# Substitutions in a minibinder against Treponema ribosomal protein bL25

The target was large ribosomal subunit protein bL25 from Treponema.

Target sequence: MEQFVINATTRTESGKKYAKKIRAQGKIPAVAYNEKGESFMLEIDANEFSKAWRSITKTTLIVLKIDGVENKAFIKDTEYDIKTDKSLHADFHIVSGQKKFTFVYKIRYSGTAAGVLKGGFMVKHVPEIKVKALPQDLPEFISADVSKLEIGQKFTIADFNLGDKIEVLSDPAALVVSIAPPKK

Starting binder sequence: GYYDDYYEYRMRVYRFPLPNGSTLYVVLKYEYYREFPRPYRTYEFELLIYDSNFNKIFSEKERYREYYR

Co-folded model of the target and the binder:
């Protein structure tokens, strides 16, 4: 199975005593919001959440099974206790798959630039790219392939080839990376 | 937040002329990043070797995960 399932039940209780009680029972308090702006107070299985959150990114869809009913969702936020390595709270955003969402990605770099092999060096510029896509079309990460860049060449936002399903919102002329000549 | 994404990338190239007149290019890549909601940082180290014609003749990548601090 490539998709994580997190079992949840609705709740009406809240507060420190309640949260502590359910955490002792292997559950954590959570909230989910849908595209209509409705919110659901939840208890979720802590072990299932722990497995999912260790393996996914902010753009990974999971199945949130609320009182037995499956809902596609992103993990929107979590409160994490570094001392115990456990999540204390989780927020989810339930999605239909019919509405596009905006995300900002840290730009990664791939390949070895031809210009760098020839003595140039990479100069990094804008560190992020903003995109809009349906939840199911969002990539895990976005990389600038620098392999073809010679000394004096540049990679701009427009140079990302992300296909027709991903709309780029960042300025297409913005500079991502360039290869500077060997000097100093 | 406490678990904000970040990404760091570094690369160095070393040239090694060989007795037979050819040159090897040794590339060391380092990536250090954190991706929400994961509770760890990732370190990736990659060693690549290119021949005199810039053909990749060797590569190996190792990945380490560090659970906060």
């Amino acid at each position: 199975m490539e998709q994580f399932v997190i079992n949840a039940t609705t709740r009406t209780e809240s507060g420190k005593k309640y949260a502590k009680k359910i955490r002792a029972q292997g559950k954590i308090p959570a909230v989910a919001y849908n595209e209509k702006g409705e919110s659901f107070m939840l208890e979720i299985d802590a072990n299932e959440f722990s497995k999912a959150w260790r393996s996914i990114t902010k753009t990974t869809l999971i199945v949130l099974k609320i009182d037995g009913v499956e809902n596609k969702a992103f993990i929107k936020d979590t409160e994490y206790d570094i001392k115990t390595d456990k999540s204390l709270h989780a927020d989810f955003h339930i999605v239909s798959g019919q509405k596009k969402f905006t995300f900002v990605y840290k730009i990664r770099y791939s390949g070895t630039a031809a210009g760098v092999l020839k003595g140039g060096f990479m100069v990094k510029h804008v560190p992020e790219i903003k995109v809009k896509a349906l939840p199911q079309d969002l990539p895990e990460f976005i990389s600038a392939d620098v392999s073809k860049l010679e000394i004096g060449q540049k990679f701009t936002i427009a140079d990302f080839n992300l296909g027709d399903k991903i709309e780029v919102l960042s300025d297409p002329a913005a500079l991502v990376v360039s290869i500077a000549p060997p000097k100093k | 937040g406490y678990y904000d994404d970040y990404y760091e990338y570094r690369m160095r190239v070393y040239r090694f002329p060989l007795p037979n007149g050819s040159t090897l290019y040794v590339v060391l890549k380092y990536e250090y990043y954190r991706e929400f909601p994961r509770p760890y940082r990732t370190y990736e180290f990659e060693l690549l070797i290119y021949d005199s014609n810039f053909n990749k003749i060797f590569s190996e990548k190792e990945r380490y995960r560090e659970y906060y601090r």

Nothing was measured at the bench; all structures and binding effects here were computed predictions.

1. The F36W+Y50F+Y68R variant's affinity was estimated to be higher than that of the starting design. Binder loop residue F36 had rested on target I75, K76 and D77, with a backbone hydrogen bond to K58; the larger tryptophan lay against K58, I75 and D77. Binder F50 lost the tyrosine's hydrogen bond to target T112 but stayed against T112 and L117, while Y68R gave up contact with target Y80. No single substitution could be credited. This variant became the template, the best design so far and the base for further changes.

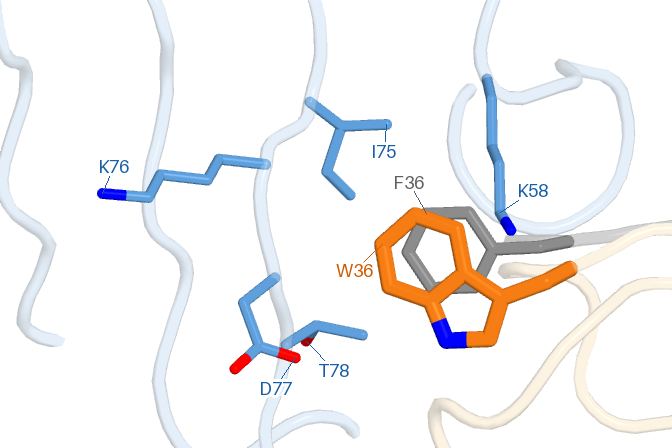
F36W beside target K58, I75, K76 and D77, with the old side chain in gray, the new one in orange and target residues in blue. Each close-up shows one of several predicted models, with close polar atoms joined by dashes; the text goes by what most predictions agree on, which may be fewer bonds.

2. Predicted binding after Y7F+E35R+R69T was far worse than that of the template. Without its hydroxyl, binder residue 7 lost a hydrogen bond to the target Y109 backbone, along with its I107 contact. E35R traded a salt bridge with target R108 for one with E140 and put a positive charge beside R108. Binder E31 picked up a bridge to that arginine, apparently without making up the loss. Binder position 69 remained peripheral.

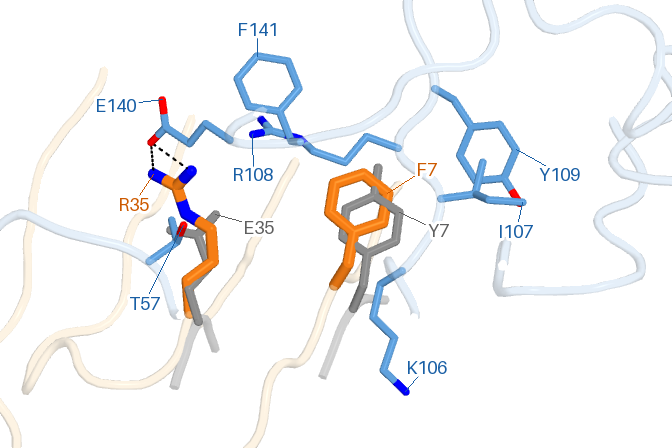
Y7F and E35R with target T57, I107, R108, Y109 and E140.

3. When Y9F+W36M+R38V was introduced, the complex was predicted to be weaker. Binder R38 had hydrogen-bonded to the backbone of target S55 and I56 and formed a salt bridge with E140; valine could do neither and simply leaned on W53. Binder M36 touched target T57 and K58 but let go of I75 and D77. Y9F preserved its contacts, so the loop substitutions were the likelier cause.

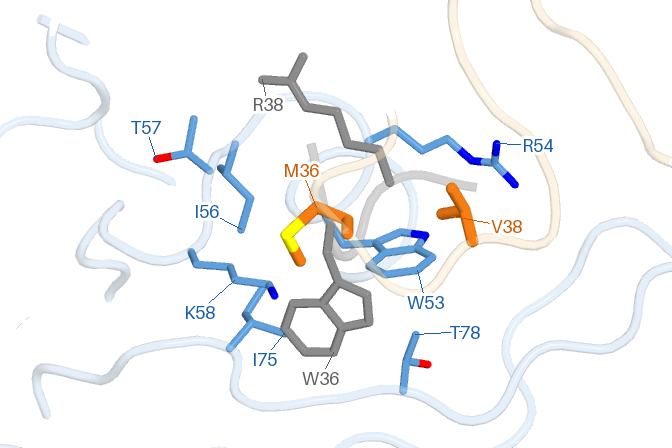
W36M and R38V with target W53, I56, T57, K58 and I75.

4. The computed effect of Y2L+Y33W+R38I on binding, judged against the template, was a reduction. Binder position 2 had no lasting contact either way, and W33 lay on target R108 as the tyrosine had. Binder I38 touched target I56 but lost the arginine's polar interactions, and the salt bridge from binder E35 to target R108 also disappeared. A hydrophobic side chain again seemed a poor match for the backbone groups and acid surrounding position 38.

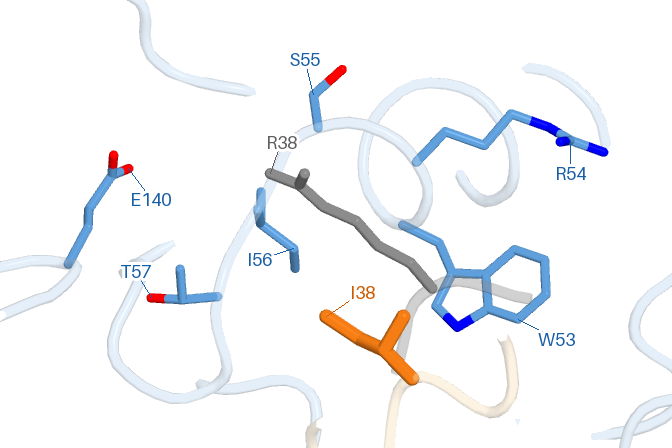
R38I with target R54, S55, I56 and E140.

5. The Y2G+V13I+Y25F variant's estimated affinity was lower than the template's. Binder I13 kept the valine's contact with target V116 and added L117, and binder F25 settled onto that same leucine, which the tyrosine had only grazed. Binder G2 just brushed target D77. These contacts did not explain the decline.

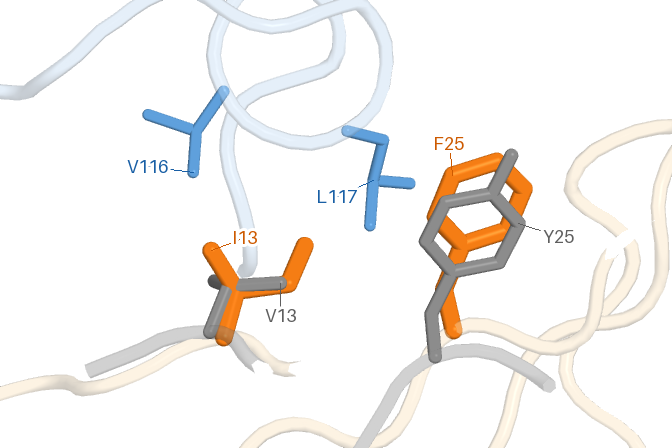
V13I and Y25F with target V116 and L117.

6. Modelled binding after Y9W+W36Y+P39I was worse than the template's. Binder W9 retained the tyrosine's interactions and added packing against target K124. Binder Y36 hydrogen-bonded to target D77 but no longer covered K58 or I75, while P39I kept target W53 and exchanged R54 for Y80. The neighboring binder R38 shifted its packing too, suggesting that the loop sat less well as a whole.

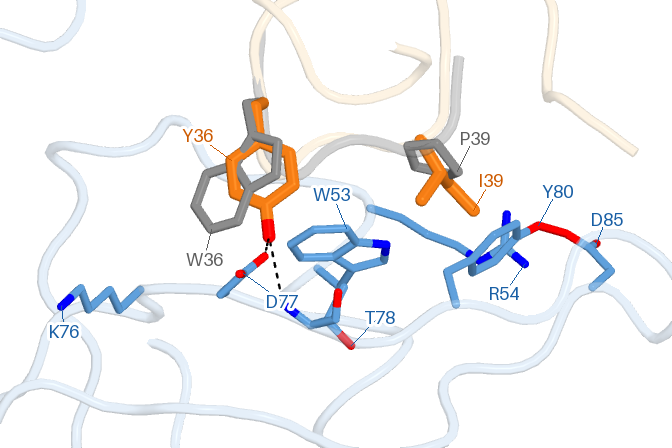
W36Y and P39I with target W53, R54, D77 and Y80.

7. With Y7H+M11S+P39L introduced, the complex was predicted to be far weaker. The binder could not be placed reliably, so there were no new contacts to inspect. In the template, these positions had touched three target patches: I107 to Y109, V116 with M122, and W53 with R54, respectively. Disturbing all of them together may have removed too much support.

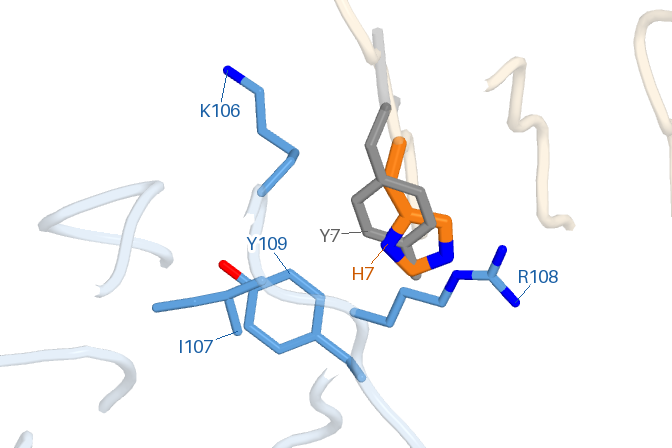
Y7H with target K106, I107, R108 and Y109.

8. The predicted effect of D5N+M11I+Y43H on binding was an improvement, and this variant became the template. Binder I11 kept the methionine's contact with target V116 but not M122. Binder residue 5 still only skimmed target K58 and K106, and binder residue 43 stayed off the interface. Elsewhere, binder Y9 and Y40 gained packing on target K124 and R54, respectively, so the benefit may have been indirect.

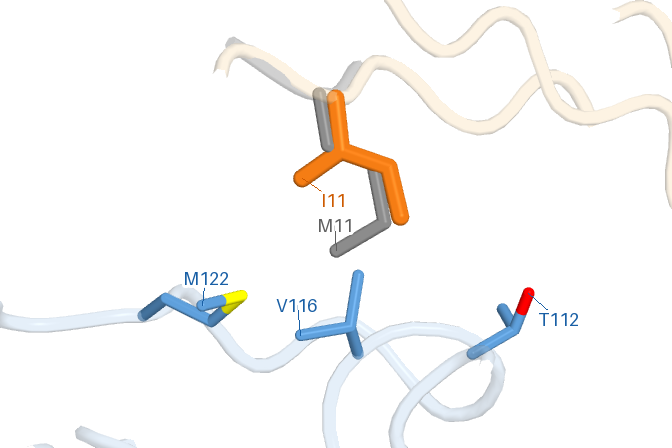
M11I with target T112, V116 and M122.

9. Affinity of the I11V+E35D+L48G variant was estimated to be lower than the template's. All three side chains became smaller. Binder V11 hardly reached target V116, and G48 lost the leucine's faint touch on target T112. Binder D35 kept the salt bridge with target R108 but lost the glutamate's packing on R108 and F141, hinting that reach mattered here as well as charge.

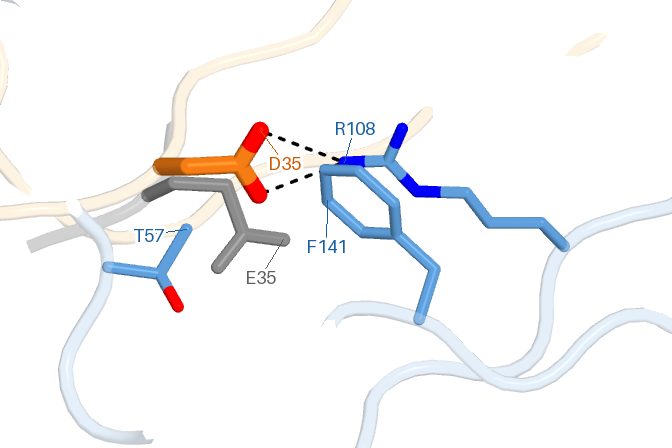
E35D with target T57, R108 and F141.

10. Binding after I11V+P37E+R68L was computed to be far worse than the template's. Binder P37 had nestled among target W53, I56, T57 and I75, with a backbone hydrogen bond to W53. Glutamate lost all of this and brought a negative charge near target D77. Putting an acid into that largely hydrophobic site was probably the main cost, although I11V again loosened contact with target V116. Binder residue 68 remained marginal.

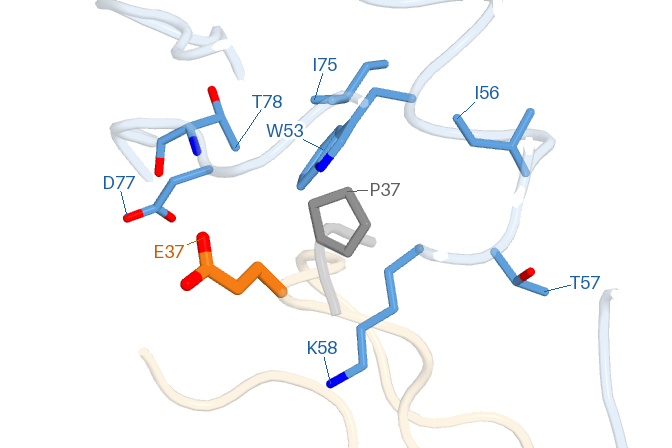
P37E with target W53, I56, T57, I75 and D77.

11. When G1Q+L48Y+F50T was introduced, the modelled complex was weaker. Binder Y48 packed against target T112 and hydrogen-bonded to it, where leucine had scarcely reached. The small T50, however, lost the phenylalanine's contacts with target T112 and L117, and binder V27 also came off T112. Binder residue 1 stayed clear of the target. The new ring apparently could not replace the hydrophobic cover of the old one.

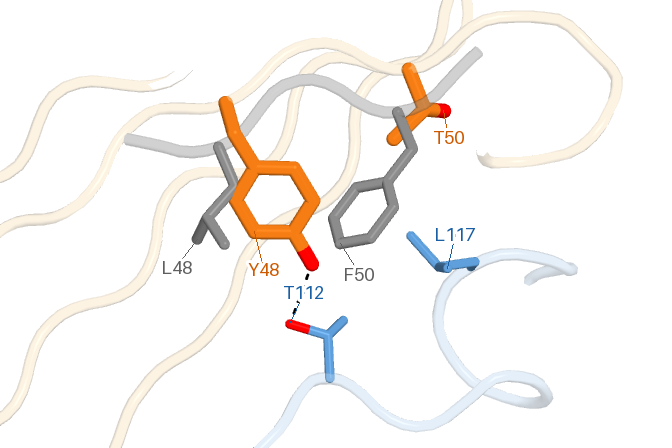
L48Y and F50T with target T112 and L117.

12. Against the template, the expected effect of Y6W+E35L+P39A on binding was a large reduction. Binder L35 still touched target T57 but lost the R108 salt bridge and the packing on R108 and F141. Binder P39 had contacted target W53, R54 and Y80, whereas alanine only grazed R54 and may also have made the loop more flexible. Either ring at binder position 6 merely brushed target K106.

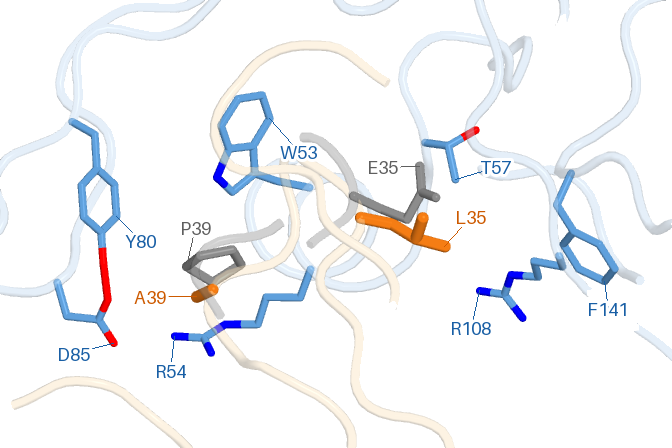
E35L and P39A with target W53, R54, Y80, R108 and F141.

13. The I11Y+K29V+R63E variant's affinity was estimated to be higher than the template's. Binder Y11 kept target V116, reached M122 and hydrogen-bonded to the M122 backbone, a pairing of nonpolar and polar contact unavailable to isoleucine. K29V removed a hydrogen bond to the target G111 backbone, and binder position 63 lay outside the interface. The tyrosine was the most plausible contributor, though it was not tested alone. This variant became the template.

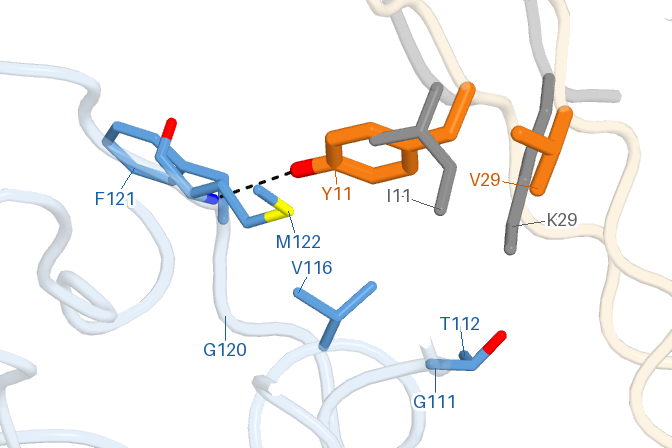
I11Y and K29V with target G111, V116 and M122.

14. Predicted binding after Y7R+R38Q+F54N was far worse than the template's. No dependable bound structure emerged, leaving only the old contacts to reason from. Y7R put a positive charge where a ring had lain on target R108, R38Q removed the charge paired with target E140, and F54N took away the ring covering target L117 and K118. Any of these could have contributed.

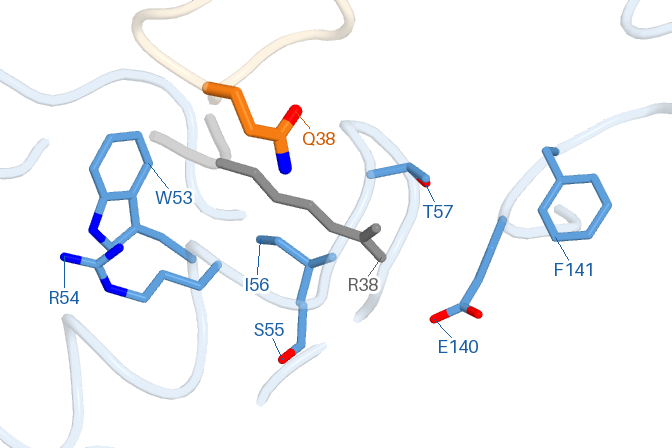
R38Q with target R54, S55, I56 and E140.

15. Once Y6H+Y7S+Y67E was introduced, the complex was computed to be much weaker. Binder S7 hydrogen-bonded to the target I107 backbone but lost the tyrosine's packing along I107 to Y109 and its bond to Y109, so a hydroxyl without the ring seemed insufficient. Binder E67, previously a marginal tyrosine, formed a salt bridge with target R54 but sat near the like-charged D85. Binder position 6 still made little contact.

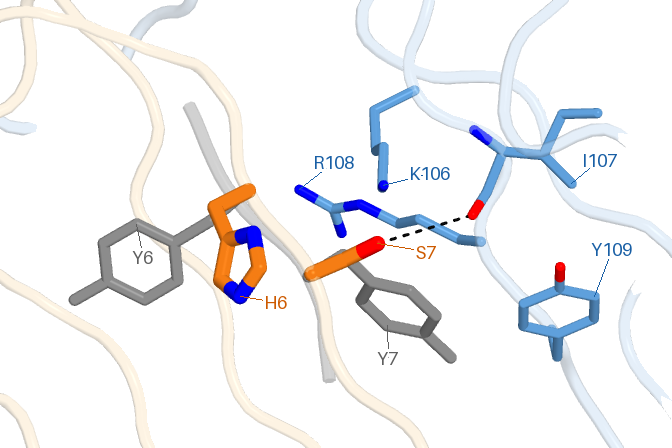
Y7S and Y6H with target K106, I107, R108 and Y109.

16. The modelled effect of Y6W+Y9L+Y33W on binding, relative to the template, was a reduction. Binder L9 kept the backbone hydrogen bond to target K124 but lost the ring's packing on Y109, M122 and K124. Contacts at binder positions 6 and 33 were unchanged, which pointed to the missing aromatic surface at position 9.

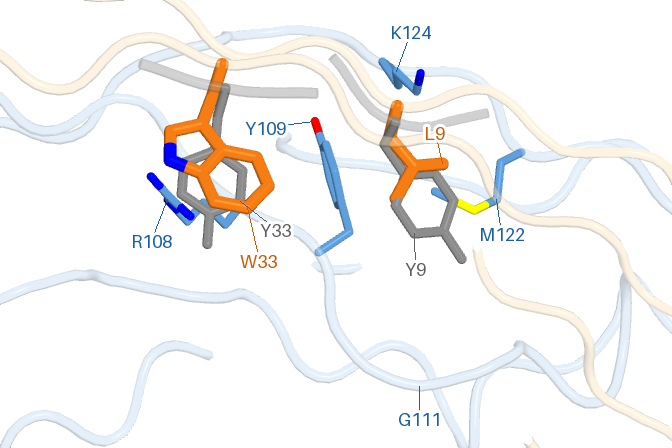
Y9L and Y33W with target R108, Y109, M122 and K124.

The best design overall was variant 13, which carried D5N+M11Y+K29V+F36W+Y43H+Y50F+R63E+Y68R relative to the start. It was predicted to bind far better than the starting design, and its interface was modelled with confidence.

Final binder sequence: GYYDNYYEYRYRVYRFPLPNGSTLYVVLVYEYYREWPRPYRTHEFELLIFDSNFNKIFSEKEEYREYRR

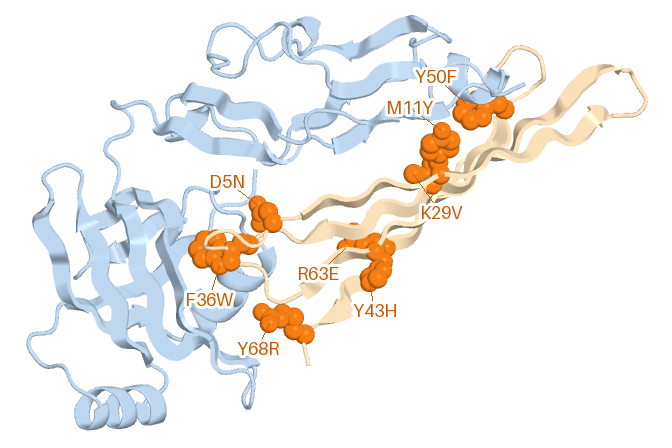
The whole final complex, with the target in pale blue, the binder in pale orange and side chains that differ from the start as orange spheres.

Since substitutions always came in groups, the preferences at individual positions were inferences. On the binder's first strand, the predictions favored tyrosines at 7, 9 and 11, covering target I107 to Y109, V116, M122 and K124. Position 7 appeared to need both ring and hydroxyl, as every variant that replaced it fared far worse. Variants with phenylalanine, tryptophan or leucine at 9, or with the small valine or serine at 11, also fell behind.

In the binder's loop, the predictions favored glutamate at 35 for target R108 and F141, tryptophan at 36 over target K58 and I75 to D77, prolines at 37 and 39 against target W53, and arginine at 38 for target E140 and the S55 and I56 backbone. Binder Y25, V27, F50 and F54 supplied hydrophobic cover around target T112 and L117.

The predictions argued against shortening, neutralizing or reversing the acid at binder position 35, removing the charge at 38, replacing either of those prolines, and swapping the rings at 50 or 54 for small polar groups. They favored keeping both the aromatic strand and the loop intact, since contacts gained at the edges did not compensate for losses there.